# Shaping a nanobody against a bacterial DUF2185 protein

The starting design is a 124-residue nanobody that rests all three of its CDR loops on a bacterial DUF2185 domain-containing protein.

Starting design: DVQLVESGGGLVHPGGSLRLSCAASGRTLSRIILGWFRQAPGKDREFVAAISWSRGYTYYADSVQGRFTISRDNDKNSVYLQMNSLKPEDTAVYYCAADRVKNFTSDSSDLAYWGRGTQVTVSS

Target: MIEPWPFLDPRNVAVFTTQSVLENRAPILMVTHDEDDGSWQFLDGTVPKTEDGRIMGLEEIVSKDHSILELADLPEGWMAYRQTPLSPWKRMKHGSSNYEE

Computed backbone of the complex, before any changes:
């Protein structure tokens, strides 16, 4: 169990990721905190196909990569990016939703 | 408010297939996750599958992974559960449920919106 818990969101809230991140085949290189629905996404920096998108619990994704704790204060409408898992996170305001219809 | 109405339940032989539907009405669906839960007599309600409405991303309980498929139809405001390779253990009342993405948890019985349920019976 991660303590202290720095997110405003509950530990078990639904967040979005991909099958490849879940299976440890791809690292988390992009995190979004979307303004439209308040959701978190944890992505490898590619645009995921719908069939590869997955839902999981927030604490579960943080347990896969503790660097996510740095982003607990990332505001809605913002994203963070890094080139490698060893690179620092760079934050930027997200001008539009990443949603696919 | 969101209203949810399930349909498509019935009696089926083991190994058979059935498709459940959940029709949603009310507020916009863009900010919600819809899921299926089931409850067998004398057992706790359990999570089956979920889909994010706007993104189409999915999650399945281990017990149904590979056998059940959740999908959505934006034009009909509906979510479907295709159930293949049905087993007697799948016998239950199936409920459609929903909440906003930021409130959705798979172990939560306090989701905001629930349907009335549809019976699925798998028997030889």
């Amino acid at each position: 169990m991660i303590e202290p818990w720095p997110f405003l969101d509950p530990r078990n809230v639904a967040v979005f990721t991909t099958q490849s991140v879940l299976e440890n085949r791809a690292p988390i290189l992009m995190v979004t905190h979307d303004e439209d629905d308040g959701s978190w996404q944890f992505l490898d920096g590619t645009v995921p196909k719908t069939e590869d998108g997955r839902i999981m619990g927030l604490e579960e994704i943080v347990s896969k990569d503790h660097s996510i704790l740095e982003l607990a204060d990332l505001p809605e409408g913002w994203m963070a990016y890094r080139q490698t898992p060893l690179s620092p996170w760079k934050r930027m305001k997200h001008g539009s939703s990443n949603y696919e219809e | 408010d969101v209203q949810l109405v399930e349909s498509g339940g019935g009696l089926v032989h083991p190994g058979g297939s059935l498709r459940l539907s959940c029709a949603a009405s009310g507020r916009t669906l863009s900010r919600i996750i819809l899921g299926w839960f089931r409850q067998a007599p004398g057992k706790d309600r359990e999570f089956v599958a979920a889909i994010s409405w706007s993104r189409g991303y999915t999650y399945y309980a281990d017990s149904v992974q590979g056998r059940f498929t959740i999908s959505r139809d934006n034009d009909k405001n509906s979510v479907y559960l295709q159930m293949n390779s049905l087993k007697p253990e799948d016998t239950a009342v199936y409920y459609c449920a929903a909440d906003r993405v930021k409130n959705f948890t798979s172990d939560s019985s306090d989701l905001a919106y629930w349907g009335r349920g549809t019976q699925v019976t798998v028997s030889s």

Every structure and outcome here is computed, and none is measured in an experiment. Numbering runs sequentially along each chain and follows no antibody scheme.

The site centers on target F16, a strand residue surrounded by binder I33, S52, R55, Y57 and V101. Binder R55 also forms a salt bridge with target D34, and binder Y59 lies against target I55. Backbone hydrogen bonds join binder T58 to target I55 and binder F104 to target A14. Each step modifies the parent, the best design so far, and is judged against it.

## 1. L29S and V101I

Suppose someone swaps in L29S and V101I. Is that an upgrade for binding? No, it is a predicted downgrade, and the parent stays. CDR1 position 29 has no lasting target contact as leucine or serine. In CDR3, isoleucine meets target F16, D37 and S39 just as valine does, so the contacts single out neither substitution.

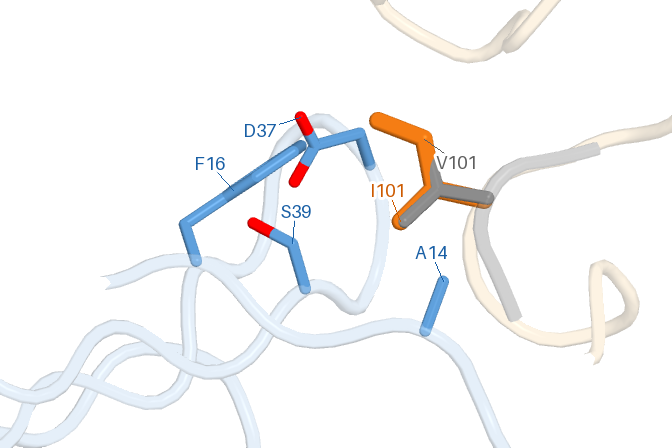
V101I near target F16, D37 and S39, with the old side chain gray, the new one orange and target residues blue. Throughout, dashed lines are the polar contacts of just the one model drawn; the description keeps to bonds found in a majority of the models.

## 2. V101F and F104I

Do V101F and F104I reduce affinity? Yes, predicted affinity falls sharply, and both are dropped. In the parent, these CDR3 positions cover target F16, D37, S39 and A14, but the variant cannot be placed reliably. Crowding at 101 or losing the ring at 104 could be responsible.

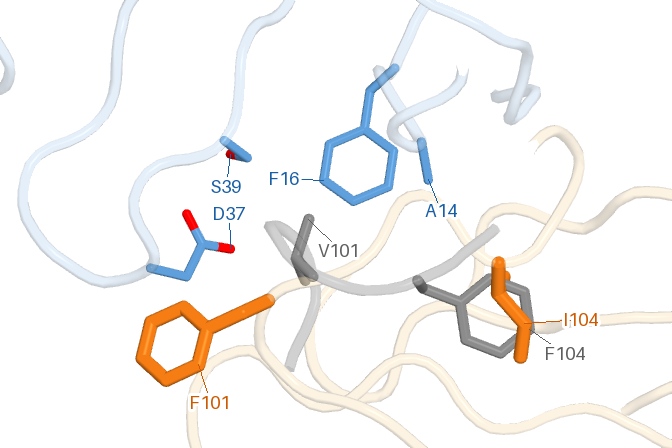
V101F and F104I laid onto the parent's pose, beside target A14, F16, D37 and S39.

## 3. S30N and Y57F

Can S30N and Y57F be regarded as beneficial? Yes, modelled binding improves, and both enter the parent. CDR1 position 30 gives up a glancing contact with target D37. In CDR2, phenylalanine keeps tyrosine's contacts with target F16, G53 and R54 and adds P48, while binder R55 stops packing against target Q41. A ring without a hydroxyl may suit the nonpolar proline, though this step cannot divide the credit.

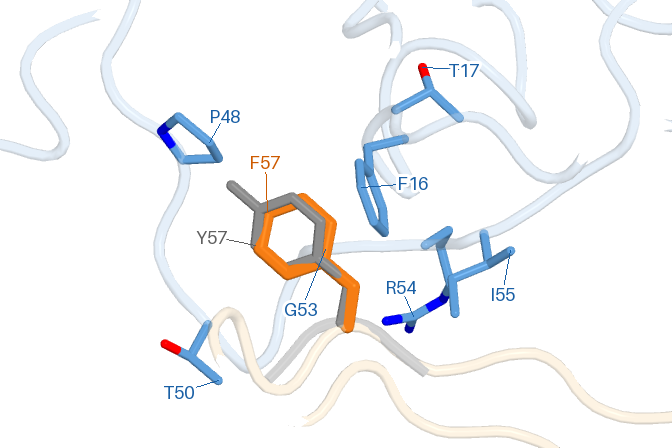
Y57F among target F16, P48, G53 and R54.

## 4. V101I and T105N

If V101I and T105N are made, does binding suffer? Yes, it is predicted to, so neither is kept. Binder V101 now touches target F16 and S39, and isoleucine adds D37. Farther along CDR3, position 105 rests on target N12 either way. The extra contact brings no net benefit, and either substitution could be at fault.

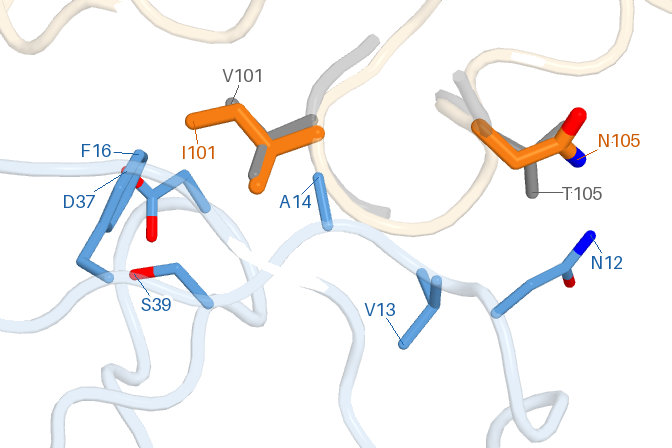
V101I and T105N with target N12, F16, D37 and S39.

## 5. I51S

Is I51S likely to make the binder stickier? No, it is predicted to be far less sticky, and I51 stays. This CDR2 position only grazes target I55 before and after, and binder F57 even gains contact with that residue. The interface does not explain the loss; perhaps the isoleucine supports the loop from within.

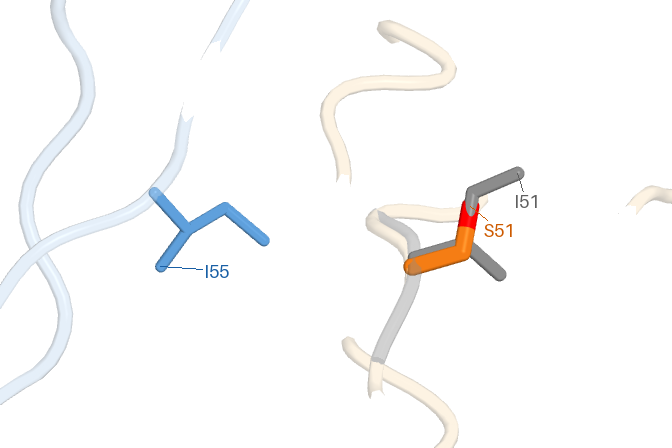
I51S next to target I55.

## 6. V101I

Suppose V101I goes in alone. Is that an upgrade? No, computed binding weakens, and valine remains. Both side chains touch target F16 and S39, while binder R55 regains its packing against target Q41. The contacts offer no clear cause, but the substitution is now unfavorable in isolation, suggesting little room for an extra carbon.

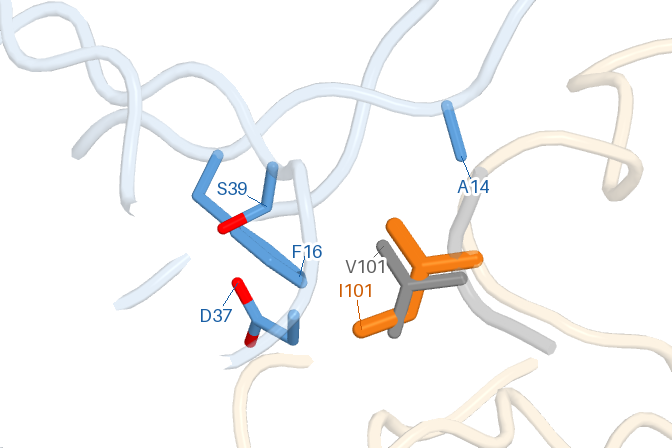
V101I facing target A14, F16, D37 and S39.

## 7. T105V

Does T105V reduce affinity? No, predicted affinity stays about the same, and the parent keeps threonine. Valine has a similar shape, with a methyl replacing the hydroxyl, and rests on the same target loop residue, N12. The hydroxyl therefore seems to contribute little.

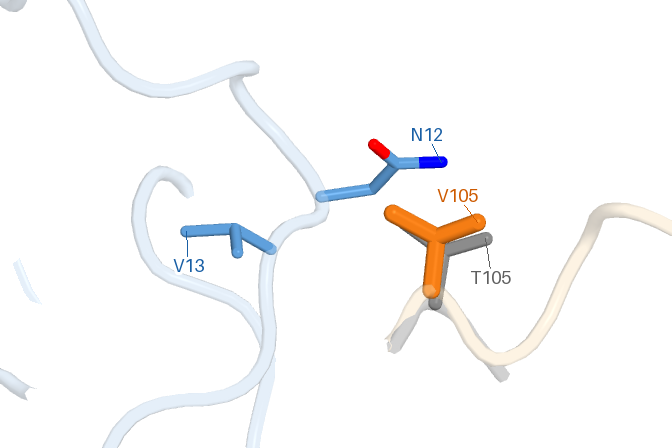
T105V beside target N12 and V13.

## 8. F104S

Can F104S be considered helpful for engaging the target? No, it is predicted to be highly detrimental and is discarded. Binder F104 both packs against target A14 and shares a backbone hydrogen bond with it, whereas the serine variant finds no dependable placement. Serine could form the same backbone bond, so the ring probably helps hold CDR3 in position.

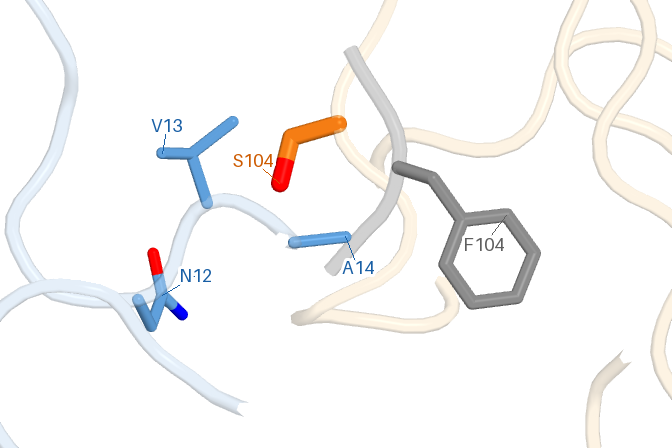
F104S laid onto the parent's pose, near target N12, V13 and A14.

## 9. S52G

If S52G is made, does binding suffer? Yes, modelled binding suffers badly, so serine stays. Binder S52 sits against target F16, and with glycine the binder's placement becomes uncertain. Removing the side chain may both leave a gap and make CDR2 too flexible.

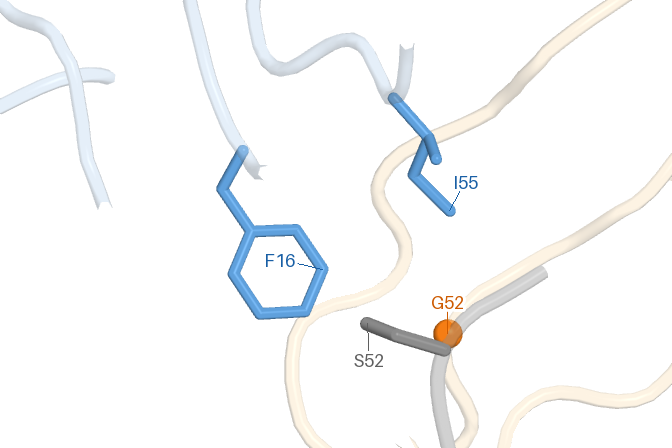
S52G with target F16 and I55.

## 10. I32L

Is I32L likely to make the binder stickier? Yes, it is predicted to bind better and becomes the parent. Neither side chain makes a consistent target contact, so the interface leaves the gain unexplained. Leucine might settle CDR1 and help position its neighbors, binder R31 and I33, which do reach the target.

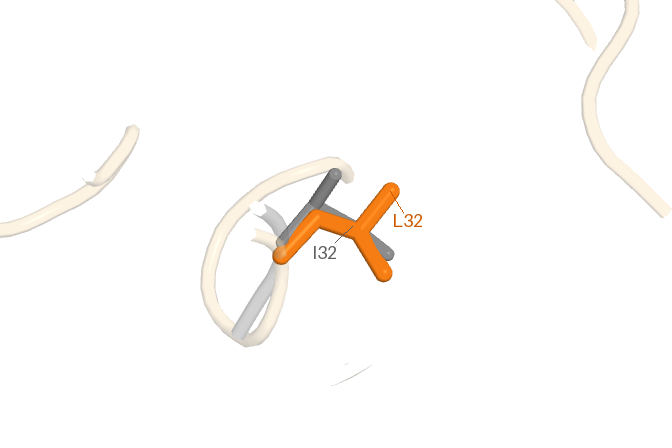
I32L, with no target residue close enough to be drawn.

## 11. F57Y

Suppose someone restores tyrosine with F57Y. Is that an upgrade? No, it is a downgrade in predicted binding, and F57 stays. The ring still meets target F16, G53 and R54 but loses P48. This isolates position 57 as step 3 cannot, and supports the idea that a hydroxyl fits this patch poorly.

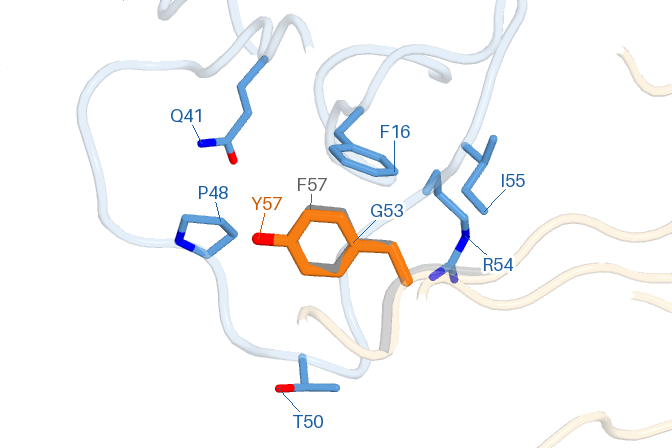
F57Y among target F16, P48, G53 and R54.

## 12. G56P

Does G56P reduce affinity? Yes, computed affinity drops steeply, and glycine is retained. Binder G56 only brushes T50 in a target loop, yet the proline variant has no trustworthy bound arrangement. Glycine allows backbone angles that proline forbids, so the likely cost is a distorted CDR2.

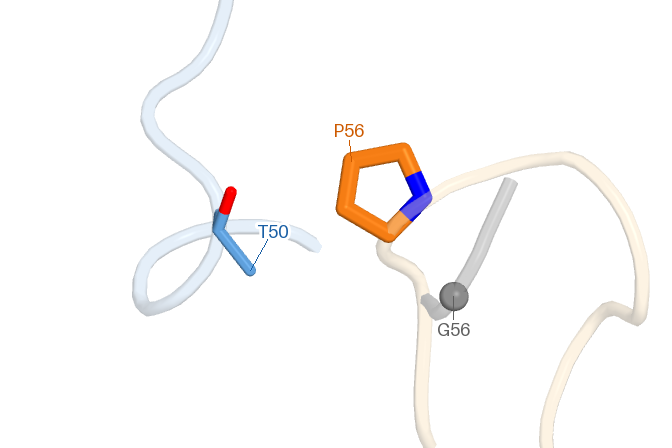
G56P near target T50.

## 13. F57D

Can F57D be regarded as beneficial? No, it is severely detrimental to predicted binding and is set aside. Phenylalanine's contacts with target F16, P48, G53 and R54 vanish, and aspartate makes no stable replacements. Binder R55 also loses its hydrogen bond to target S39. A short, charged side chain appears ill suited to a surface that accommodates a nonpolar ring.

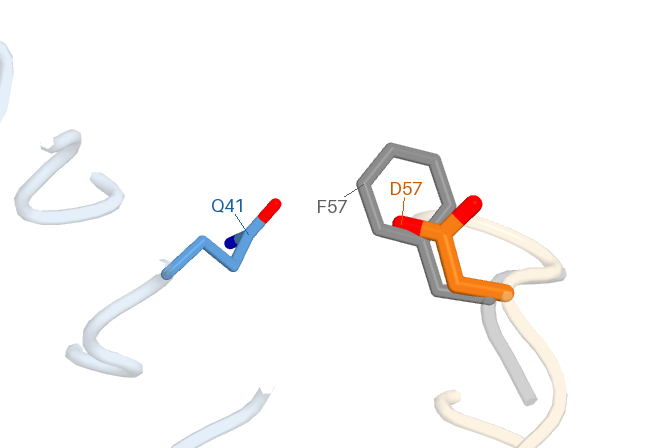
F57D near target Q41, with the parent laid onto the new pose.

## 14. F57L

If F57L is made, does binding suffer? Yes, it is expected to suffer greatly, and the parent stands. Leucine keeps target F16 and G53 but trades P48 and R54 for T50, I55 and Y99. Binder V101 picks up target D37, while binder I33 loses target I55 and binder T58 loses a backbone hydrogen bond to target G53. Hydrophobicity alone seems insufficient: the flat ring may also keep neighboring contacts aligned.

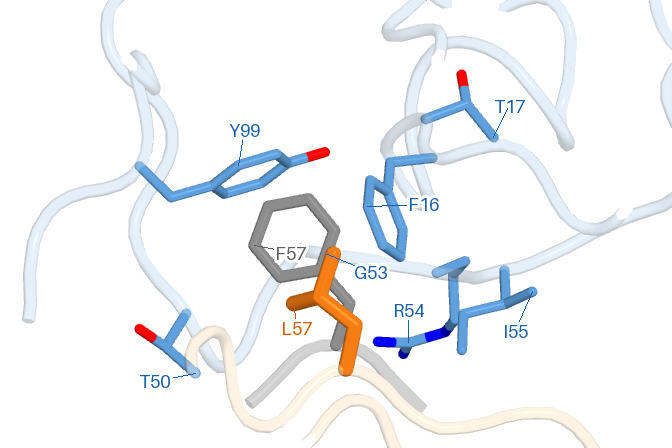
F57L with target F16, T50, G53, R54, I55 and Y99.

## 15. S52F

Is S52F likely to make the binder stickier? No, it is modelled as much less sticky and is rejected. Position 52 still touches target F16, but binder R55 loses both its own contact with that ring and its salt bridges to target D34 and D37. The added bulk probably displaces the arginine. Together with step 9, this suggests a space sized for a small side chain.

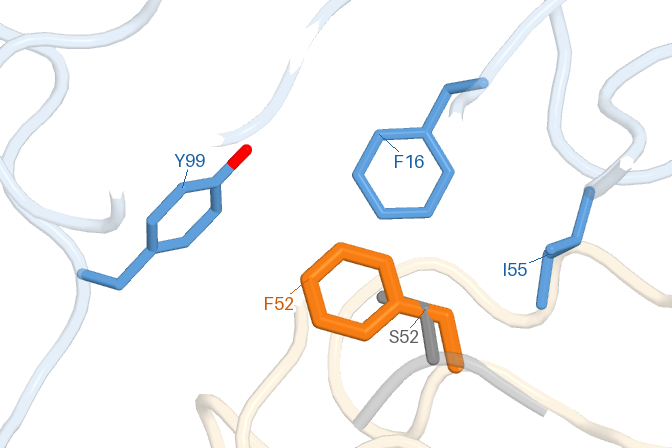
S52F beside target F16, I55 and Y99.

## 16. Y59K

Suppose someone swaps in Y59K. Is that an upgrade? Yes, a large predicted upgrade, and it becomes the parent. Lysine lies against target I55 as tyrosine does, and binder D107 gains packing against target N12. These modest changes hardly account for the size of the gain. The positive charge may suit the acidic surroundings, including target E60, although no salt bridge from the lysine is seen.

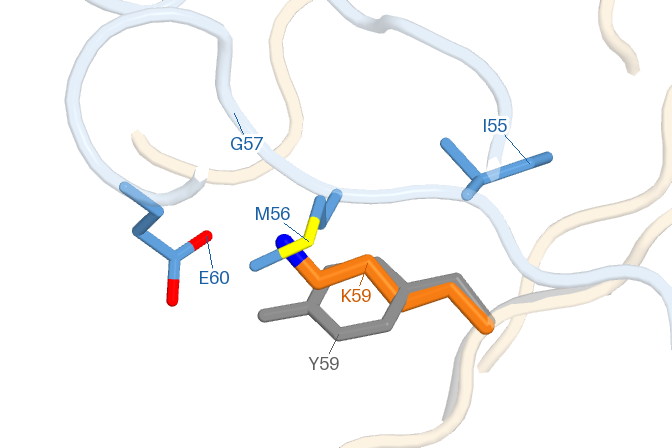
Y59K with target I55, M56, G57 and E60.

## 17. K59Y and V101I

Do K59Y and V101I reduce affinity? Yes, predicted affinity falls a long way, and neither is kept. Position 59 stays on target I55, while position 101 adds target D37 to F16 and S39. Binder I33 loses target F16, and binder D107 no longer packs against target N12. Steps 6 and 16 suggest that both substitutions contribute.

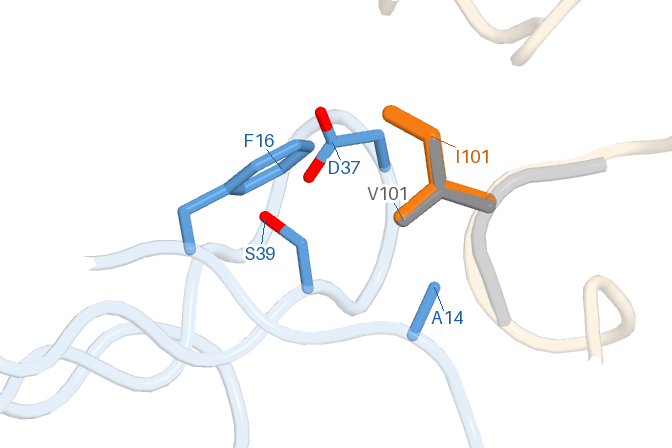
V101I near target A14, F16, D37 and S39.

## The resulting design and what the target wants

The best design carries S30N, I32L, Y57F and Y59K. It is predicted to bind far better than the start, and its interface is modelled with confidence.

Final design: DVQLVESGGGLVHPGGSLRLSCAASGRTLNRLILGWFRQAPGKDREFVAAISWSRGFTKYADSVQGRFTISRDNDKNSVYLQMNSLKPEDTAVYYCAADRVKNFTSDSSDLAYWGRGTQVTVSS

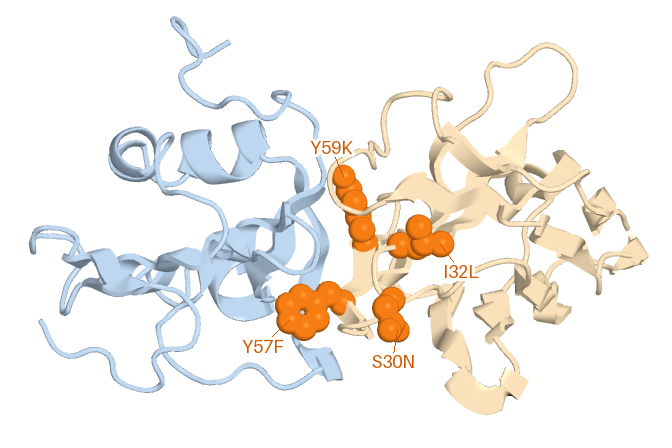
The whole final complex, with the target pale blue, the binder pale orange and side chains that differ from the start as orange spheres.

The predictions favor a close fit around target F16, supplied by binder I33, S52, R55, F57 and V101. Among the residues tried, position 57 does best with phenylalanine, which also reaches target P48, while 52 prefers small serine and 101 compact valine. Binder R55 pairs with target D34 and D37, and lysine is strongly favored over tyrosine at binder position 59. Backbone hydrogen bonds from binder T58 and F104 fasten the loops to target strands, and the ring at 104 appears important. Position 105 accepts threonine or valine.

The predictions argue against extra bulk at binder positions 52 and 101, glycine at 52, serine at 104, and a hydroxyl, negative charge or aliphatic side chain at 57. They also favor binder L32, I51 and G56, which touch the target little or not at all but may shape the loops that do.